A binder for this YdhG-like domain-containing protein from the Parcubacteria group has to deal with two kinds of chemistry at once. The site exposes aromatic side chains on strands and loops, with lysines and an arginine around them, so a small helical protein must cover greasy surface without stranding polar groups.

Target sequence: MRKPLTVSEYIAKAPQPAQAMLKKIRATIRAAAPKAKEGISYGMPYYSYKGRLAYFAAFKDHVSYFAMPGHSIKKTLSSQINPYQTGKSTLQFPFGSAVPVALLKKIVKTRIKENLIKAEKK

Starting design, a 68-residue minibinder of three helices: DEYERRSRELFGEALDGNIYDEERRRLFREYMSAFERAAREGSSASDAERAEAFERLLDLADEYDAQQ

Folding the sequences together gives this model.
Amino acid sequence: MRKPLTVSEYIAKAPQPAQAMLKKIRATIRAAAPKAKEGISYGMPYYSYKGRLAYFAAFKDHVSYFAMPGHSIKKTLSSQINPYQTGKSTLQFPFGSAVPVALLKKIVKTRIKENLIKAEKK
Amino acid sequence: DEYERRSRELFGEALDGNIYDEERRRLFREYMSAFERAAREGSSASDAERAEAFERLLDLADEYDAQQ
């Protein structure tokens, strides 16, 4: 099938070297954001709670995590994300490397706080 | 409408009728083209193209959020 309907299906169809990393990232997001909706958007796993939280996707030799840069993330986490950052809003995890679980939880929780603030301002 | 659905997922509903509509449509088309190429080819180059196209969409969404 050209596009998976669920994150479980996406992971099952991903390159085998990516599958453990994808499962770890999925579990990390779900633990940090238990109320988030999980689905597929733009052909990749997507999470939202009061706004967008995260996208991630498997590529040929790495997984990319699209962490939306916000003022809080830049202010408080920039030195921690720098080793993984390959673009303005993207972290890359080469196959075989460890997933930085604690950092990803911080990123997700920071996005939740930003989303809640935005929802109150309407 | 597929454009409206994707726009709401990334930008929320606050972008109605503003200058971002033209750029959003262009970036969505560029992403879809890059997505299809990456799915077909699976190369490092096509993977990079897809990621860069999506980053441009995210950059626009961040710019919009900063104006809220």

The structures and binding outcomes described here were all predicted by computer, and none was measured. Each mutant was built on the best design so far and compared with it.

## Mutant 1

Phe28Tyr, in helix 2, changed a ring resting on the target's Tyr42. In helix 3, Leu58Gln replaced a leucine against the target's Phe66 and Met68, and Asp59Glu lengthened an acid grazing its Lys88.

The mutant was predicted to bind worse and was dropped. It could not be placed reliably, but adding polarity to two hydrophobic contacts may have been costly.

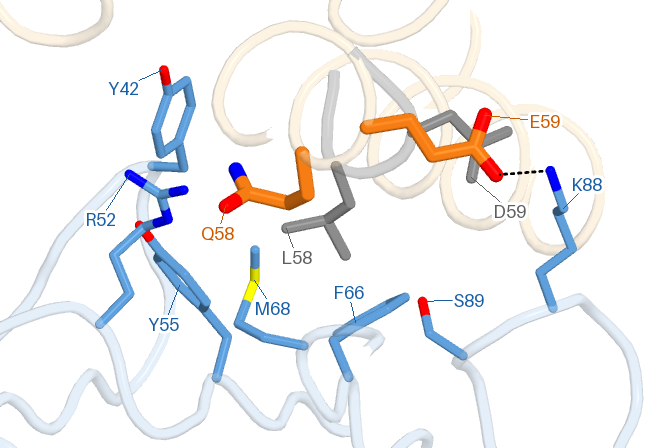
Leu58Gln and Asp59Glu near the target's Phe66, Met68 and Lys88, with old side chains gray, new ones orange and target residues blue. Here and below, any dashes link polar atoms that lie close in one sampled model; the text counts only contacts that most of the models share.

## Mutant 2

Arg6Tyr removed a helix 1 arginine that touched the target's Tyr42 but sat near its positive Lys3. Phe35Tyr and Arg50Gln changed residues lying on the target's Gly43 and Phe59.

This was expected to be a much stronger binder, and all three mutations were kept. Tyr6 lay against the target's Ser41 and Tyr42, Tyr35 also reached its Lys3, and Gln50 stayed on its Phe59. The binder's Glu2 now paired with that lysine, so relief of charge repulsion probably contributed.

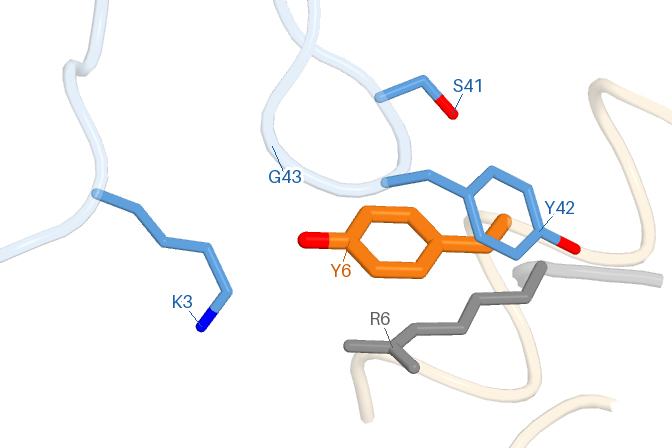
Arg6Tyr beside the target's Lys3, Ser41 and Tyr42.

## Mutant 3

Glu9Ile removed hydrogen bonds to the target's Ser41 and Tyr46. Tyr31Asn removed a ring that leaned on the target's Tyr42 and hydrogen-bonded to its backbone, while Ala51Ile enlarged a contact with its Phe66.

Together they were predicted to be very damaging. Ile51 spread onto the target's Phe59 and Thr90, but Ile9 scarcely reached the target and Asn31 lost steady contact. The missing hydrogen bonds likely outweighed any extra packing.

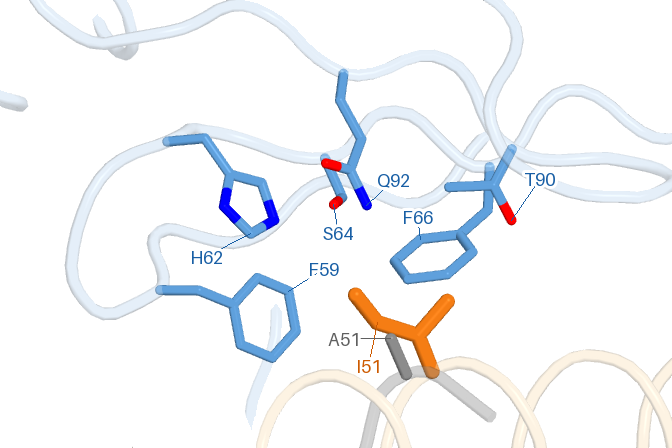
Ala51Ile among the target's Phe59, Phe66 and Thr90.

## Mutant 4

Tyr6Phe and Tyr31Phe took the hydroxyls from two rings on the target's Tyr42, and Glu55Asp shortened an acid hydrogen-bonded to its Thr90.

Predicted binding diminished sharply, with no trustworthy arrangement of the complex. Conservative as they look, these changes may have removed polar groups or pulled them out of reach.

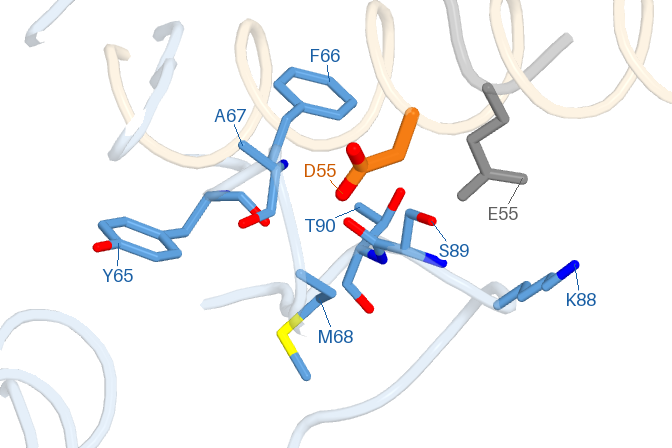
Glu55Asp near the target's Ser89 and Thr90, overlaid on the earlier design's pose.

## Mutant 5

Gly42Ala changed a binder loop residue brushing the target's Lys60. Leu57Gln replaced a leucine on the target's Tyr42, and Asp65Glu extended an acid bridging its Arg52 and Lys118.

The mutant was predicted to bind far more weakly. Its placement was too uncertain to show why, though glutamine is a poor substitute for leucine against a ring.

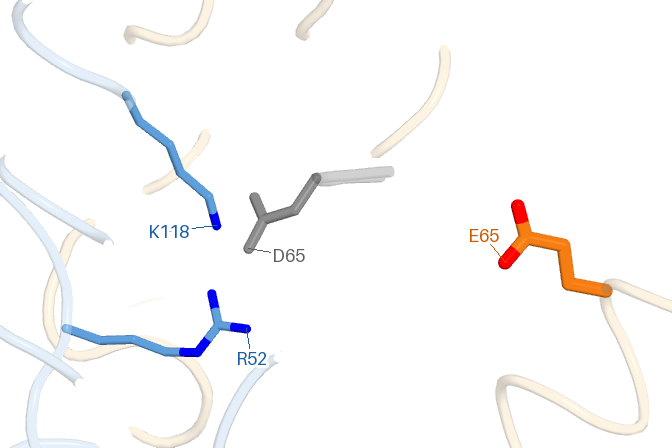
Asp65Glu with the target's Arg52 and Lys118, overlaid on the earlier design's pose.

## Mutant 6

Ala51Ser put a hydroxyl where alanine met the target's Phe66. Glu55Tyr and Asp59Val replaced acids that engaged its Thr90 and, by now, formed a salt bridge with its Lys88.

A much weaker binder was expected, and no dependable complex emerged. Shedding two acids beside a basic loop is a plausible cause.

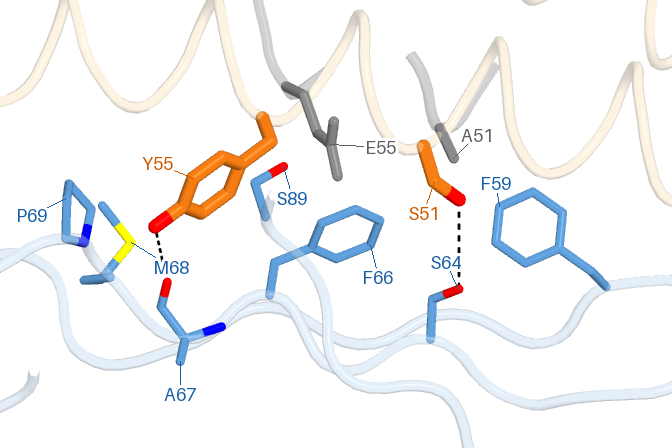
Glu55Tyr and Ala51Ser near the target's Phe59, Phe66 and Ser89.

## Mutant 7

Tyr6Phe, at the target's Ser41 and Tyr42, returned with Tyr35Arg, at its Lys3 and Gly43, and Asp59Ala, at its Lys88.

The combination was predicted to bind far worse. Phe6 stayed on the target's Tyr42, but Arg35 brought positive charge close to its Lys3, and the salt bridges to both lysines disappeared. Poorer charge matching seems the likely reason.

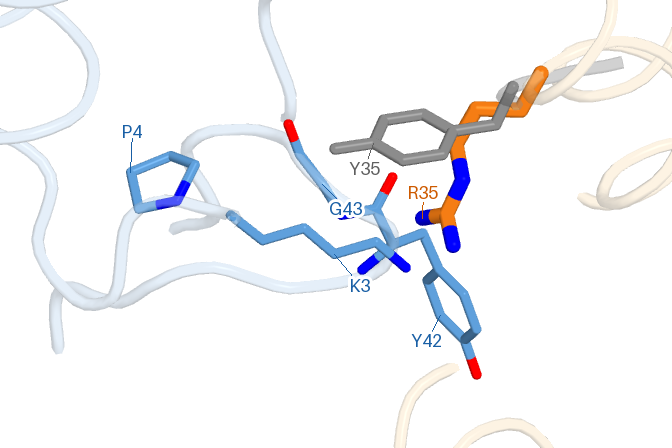
Tyr35Arg beside the target's Lys3, Tyr42 and Gly43.

## Mutant 8

Tyr6Trp enlarged the ring on the target's Ser41 and Tyr42, and Tyr35Lys placed a cation by its Lys3. Phe54Met replaced a ring nestled among the target's Tyr42, Met44, Tyr55 and Phe66.

These were predicted to be severely damaging. Without a reliable complex, charge repulsion and a less well filled hydrophobic cluster remain conjectures.

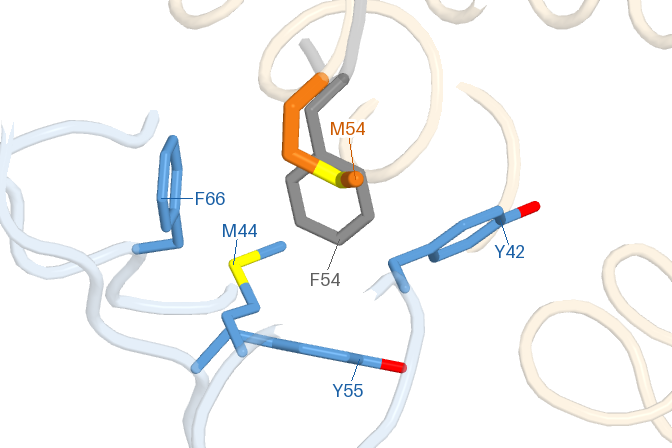
Phe54Met amid the target's Tyr42, Met44, Tyr55 and Phe66.

## Mutant 9

Glu9Asp shortened the acid bonded to the target's Ser41 and Tyr46. Arg24Tyr changed a helix 2 residue with no lasting contact, and Ser44Arg a helix 3 residue skimming the target's Lys60 and Asp61.

The mutant was predicted to bind more tightly and became the best design so far. Asp9 kept its hydrogen bonds and settled against the target's Ser41, Tyr24 hydrogen-bonded to its Tyr42, and Arg44 formed a salt bridge with its Asp61. Any of these could have helped.

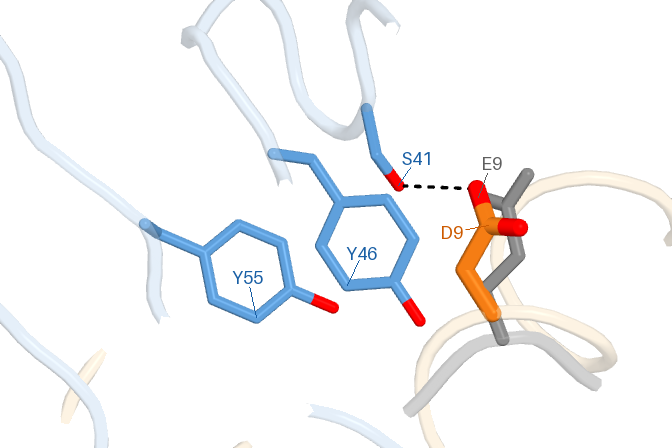
Glu9Asp next to the target's Ser41 and Tyr46.

## Mutant 10

Ala51Ile, at the target's Phe66, came back with Ser7Gly, at the fringe of its Tyr42, and Ala45Glu, which had no regular partner.

The set was predicted to boost binding and was carried forward. Ile51 spanned the target's Phe59 and Phe66, while the other two positions gained no contacts. Fuller hydrophobic packing is the simplest inference, suggesting that mutant 3 suffered from its other changes.

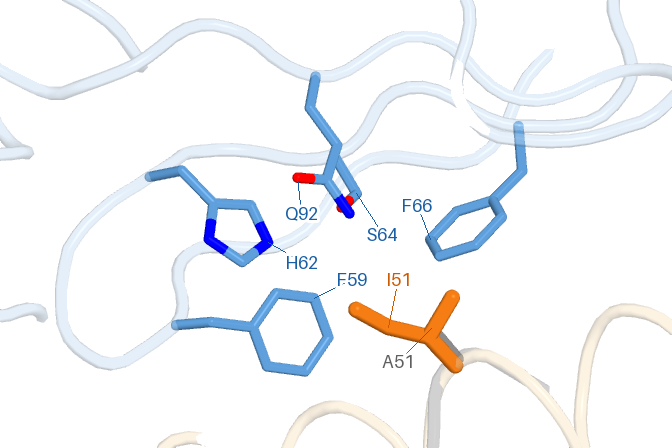
Ala51Ile by the target's Phe59 and Phe66.

## Mutant 11

Tyr31Arg replaced the tyrosine bonded to the target's Tyr42 backbone. Gln50Arg restored arginine on the target's Phe59, and Ala61Ile added bulk at the edge of its Arg52.

This was expected to be a far weaker binder. Arg50 and Ile61 both touched their partners, but Arg31 held no contact, the binder shifted, and Asp9 lost the target's Ser41. Tyr31 may help hold the binder in register.

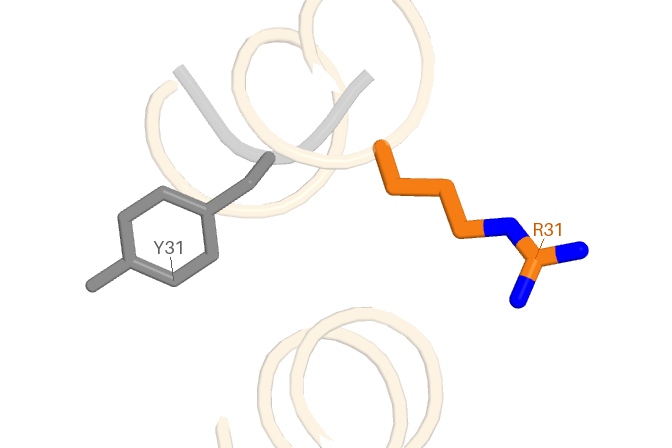
Tyr31Arg, with the old binder overlaid on the new pose and no target residue near enough to draw.

## Mutant 12

Asp9Glu, at the target's Ser41 and Tyr46, and Ile51Ala, at its Phe59 and Phe66, reversed earlier mutations. Tyr35Phe removed a hydroxyl by its Lys3 and Gly43.

The mutant was predicted to bind much worse. Phe35 kept its contacts, whereas Glu9 lost a hydrogen bond to the target's Tyr46 backbone and Ala51 no longer reached its Phe59. The reversions are therefore the likelier causes.

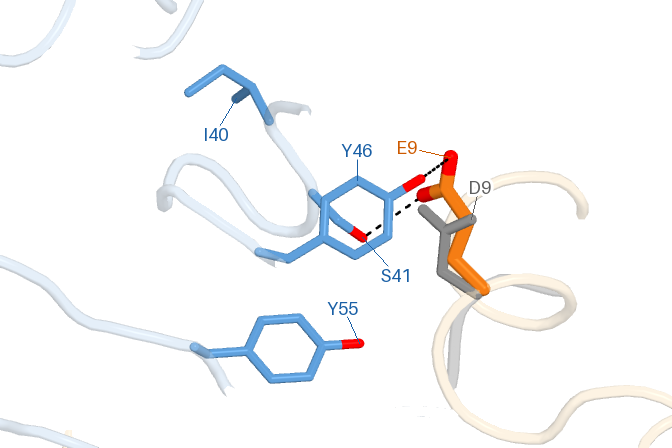
Asp9Glu near the target's Ser41 and Tyr46.

## Mutant 13

Arg44Glu reversed the charge paired with the target's Asp61. Ile51Val trimmed the contact with its Phe59 and Phe66, and Leu57Phe enlarged one with its Tyr42.

The changes were predicted to diminish binding greatly. Val51 and Phe57 retained their partners, but Glu44 now faced another acid, making repulsion the most evident explanation.

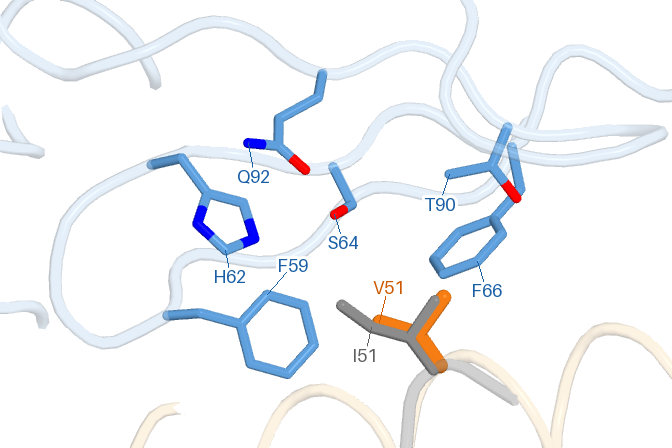
Ile51Val by the target's Phe59 and Phe66.

## Mutant 14

Tyr35Phe, at the target's Lys3 and Gly43, recurred with Glu23Arg and Glu49Ala, at positions lacking steady target contacts.

All three together were predicted to be tolerated, with essentially no change, and were not kept. Phe35 packed as tyrosine had, and the other two stayed clear. The hydroxyl at position 35 thus appears dispensable.

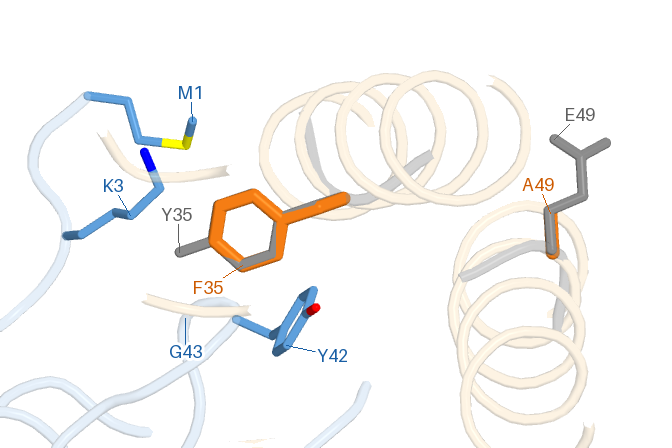
Tyr35Phe and Glu49Ala, with the target's Lys3, Tyr42 and Gly43.

## Mutant 15

Tyr6Val and Tyr31Val removed two rings from the target's Tyr42, while Asp9Pro replaced the acid bonded to its Ser41 and Tyr46.

Far weaker binding was predicted. The binder moved, and none of the new residues held a contact. Valine probably lacked the reach, and proline, having no backbone NH, may have distorted helix 1.

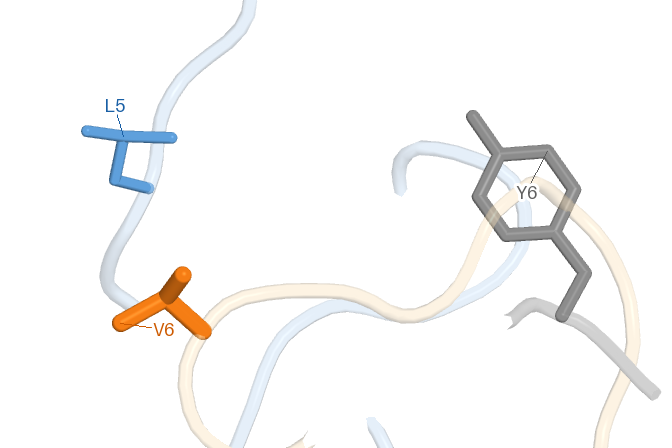
Tyr6Val near the target's Leu5, with the old binder overlaid on the new pose.

## Mutant 16

Tyr6Trp and Tyr31Val again changed the rings on the target's Tyr42. Leu10Pro replaced a leucine that touched its Tyr42 and Tyr55 and made a backbone hydrogen bond with its Arg52.

The mutant was expected to be a much weaker binder. In a displaced complex, Trp6 and Val31 were out of contact and Pro10 met the target's Ile40. Lost aromatic packing and a disturbed helix could both have contributed.

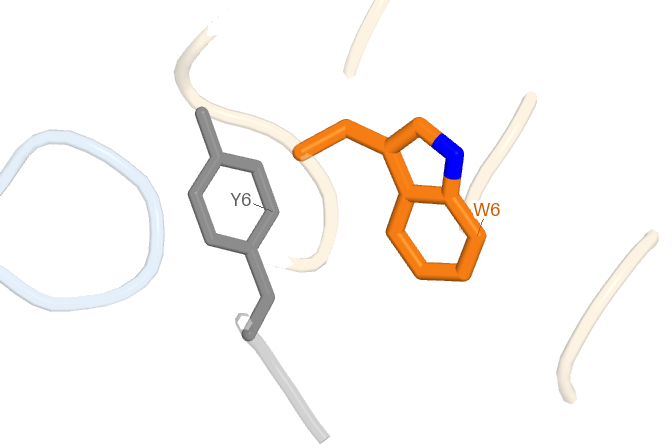
Tyr6Trp, with the old binder overlaid on the new pose and no target residue within drawing range.

## Mutant 17

Tyr24Arg removed a hydrogen bond to the target's Tyr42. Asp47Lys replaced an acid that lay on its Phe59 and bonded to its Lys60 backbone, and Ala61Glu added charge beside its Arg52.

The mutant was predicted to bind far worse. Lys47 and Glu61 formed salt bridges with the target's Asp61 and Arg52, but Arg24 also approached that arginine, the binder shifted, and Tyr6 left the target's Tyr42. The new ion pairs apparently could not compensate.

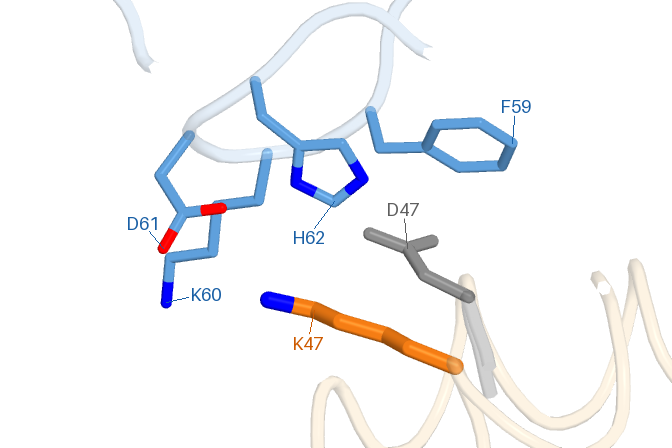
Asp47Lys near the target's Phe59, Lys60 and Asp61.

## What the target asks of a binder

The best design overall was mutant 10, which combined the mutations of mutants 2, 9 and 10. It was predicted to bind far better than the start, with a confidently modelled interface.

Final sequence: DEYERYGRDLFGEALDGNIYDEEYRRLFREYMSAYERAAREGSRESDAEQIEAFERLLDLADEYDAQQ

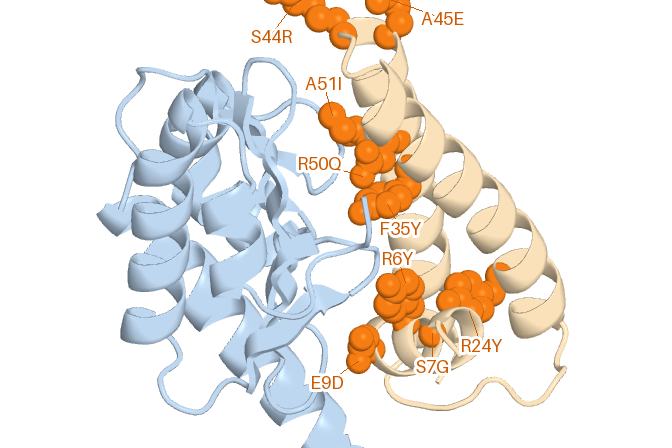
The final complex, with the target pale blue, the binder pale orange and side chains that differ from the start as orange spheres.

Since mutations always came in threes, individual preferences are inferences. The predictions favor surrounding the target's Tyr42 with binder tyrosines at 6, 24 and 31, supported by Leu10, Phe28 and Leu57. They favor hydrophobic Ile51, Phe54 and Leu58 over the patch around the target's Phe66, and either tyrosine or phenylalanine at binder position 35.

Around this core, the favored design offered Asp9 to the target's Ser41 and Tyr46, Asp47 to its Lys60 backbone and Glu55 to its Thr90. The binder's Glu2, Asp59, Asp62 and Asp65 met the target's basic residues, and Arg44 met its Asp61.

The predictions argue against positive charge near the target's Lys3 or Arg52, an acid facing its Asp61, polar replacements in the hydrophobic patch and prolines in helix 1. Every mutant that replaced the binder's Tyr31 was predicted to bind much worse.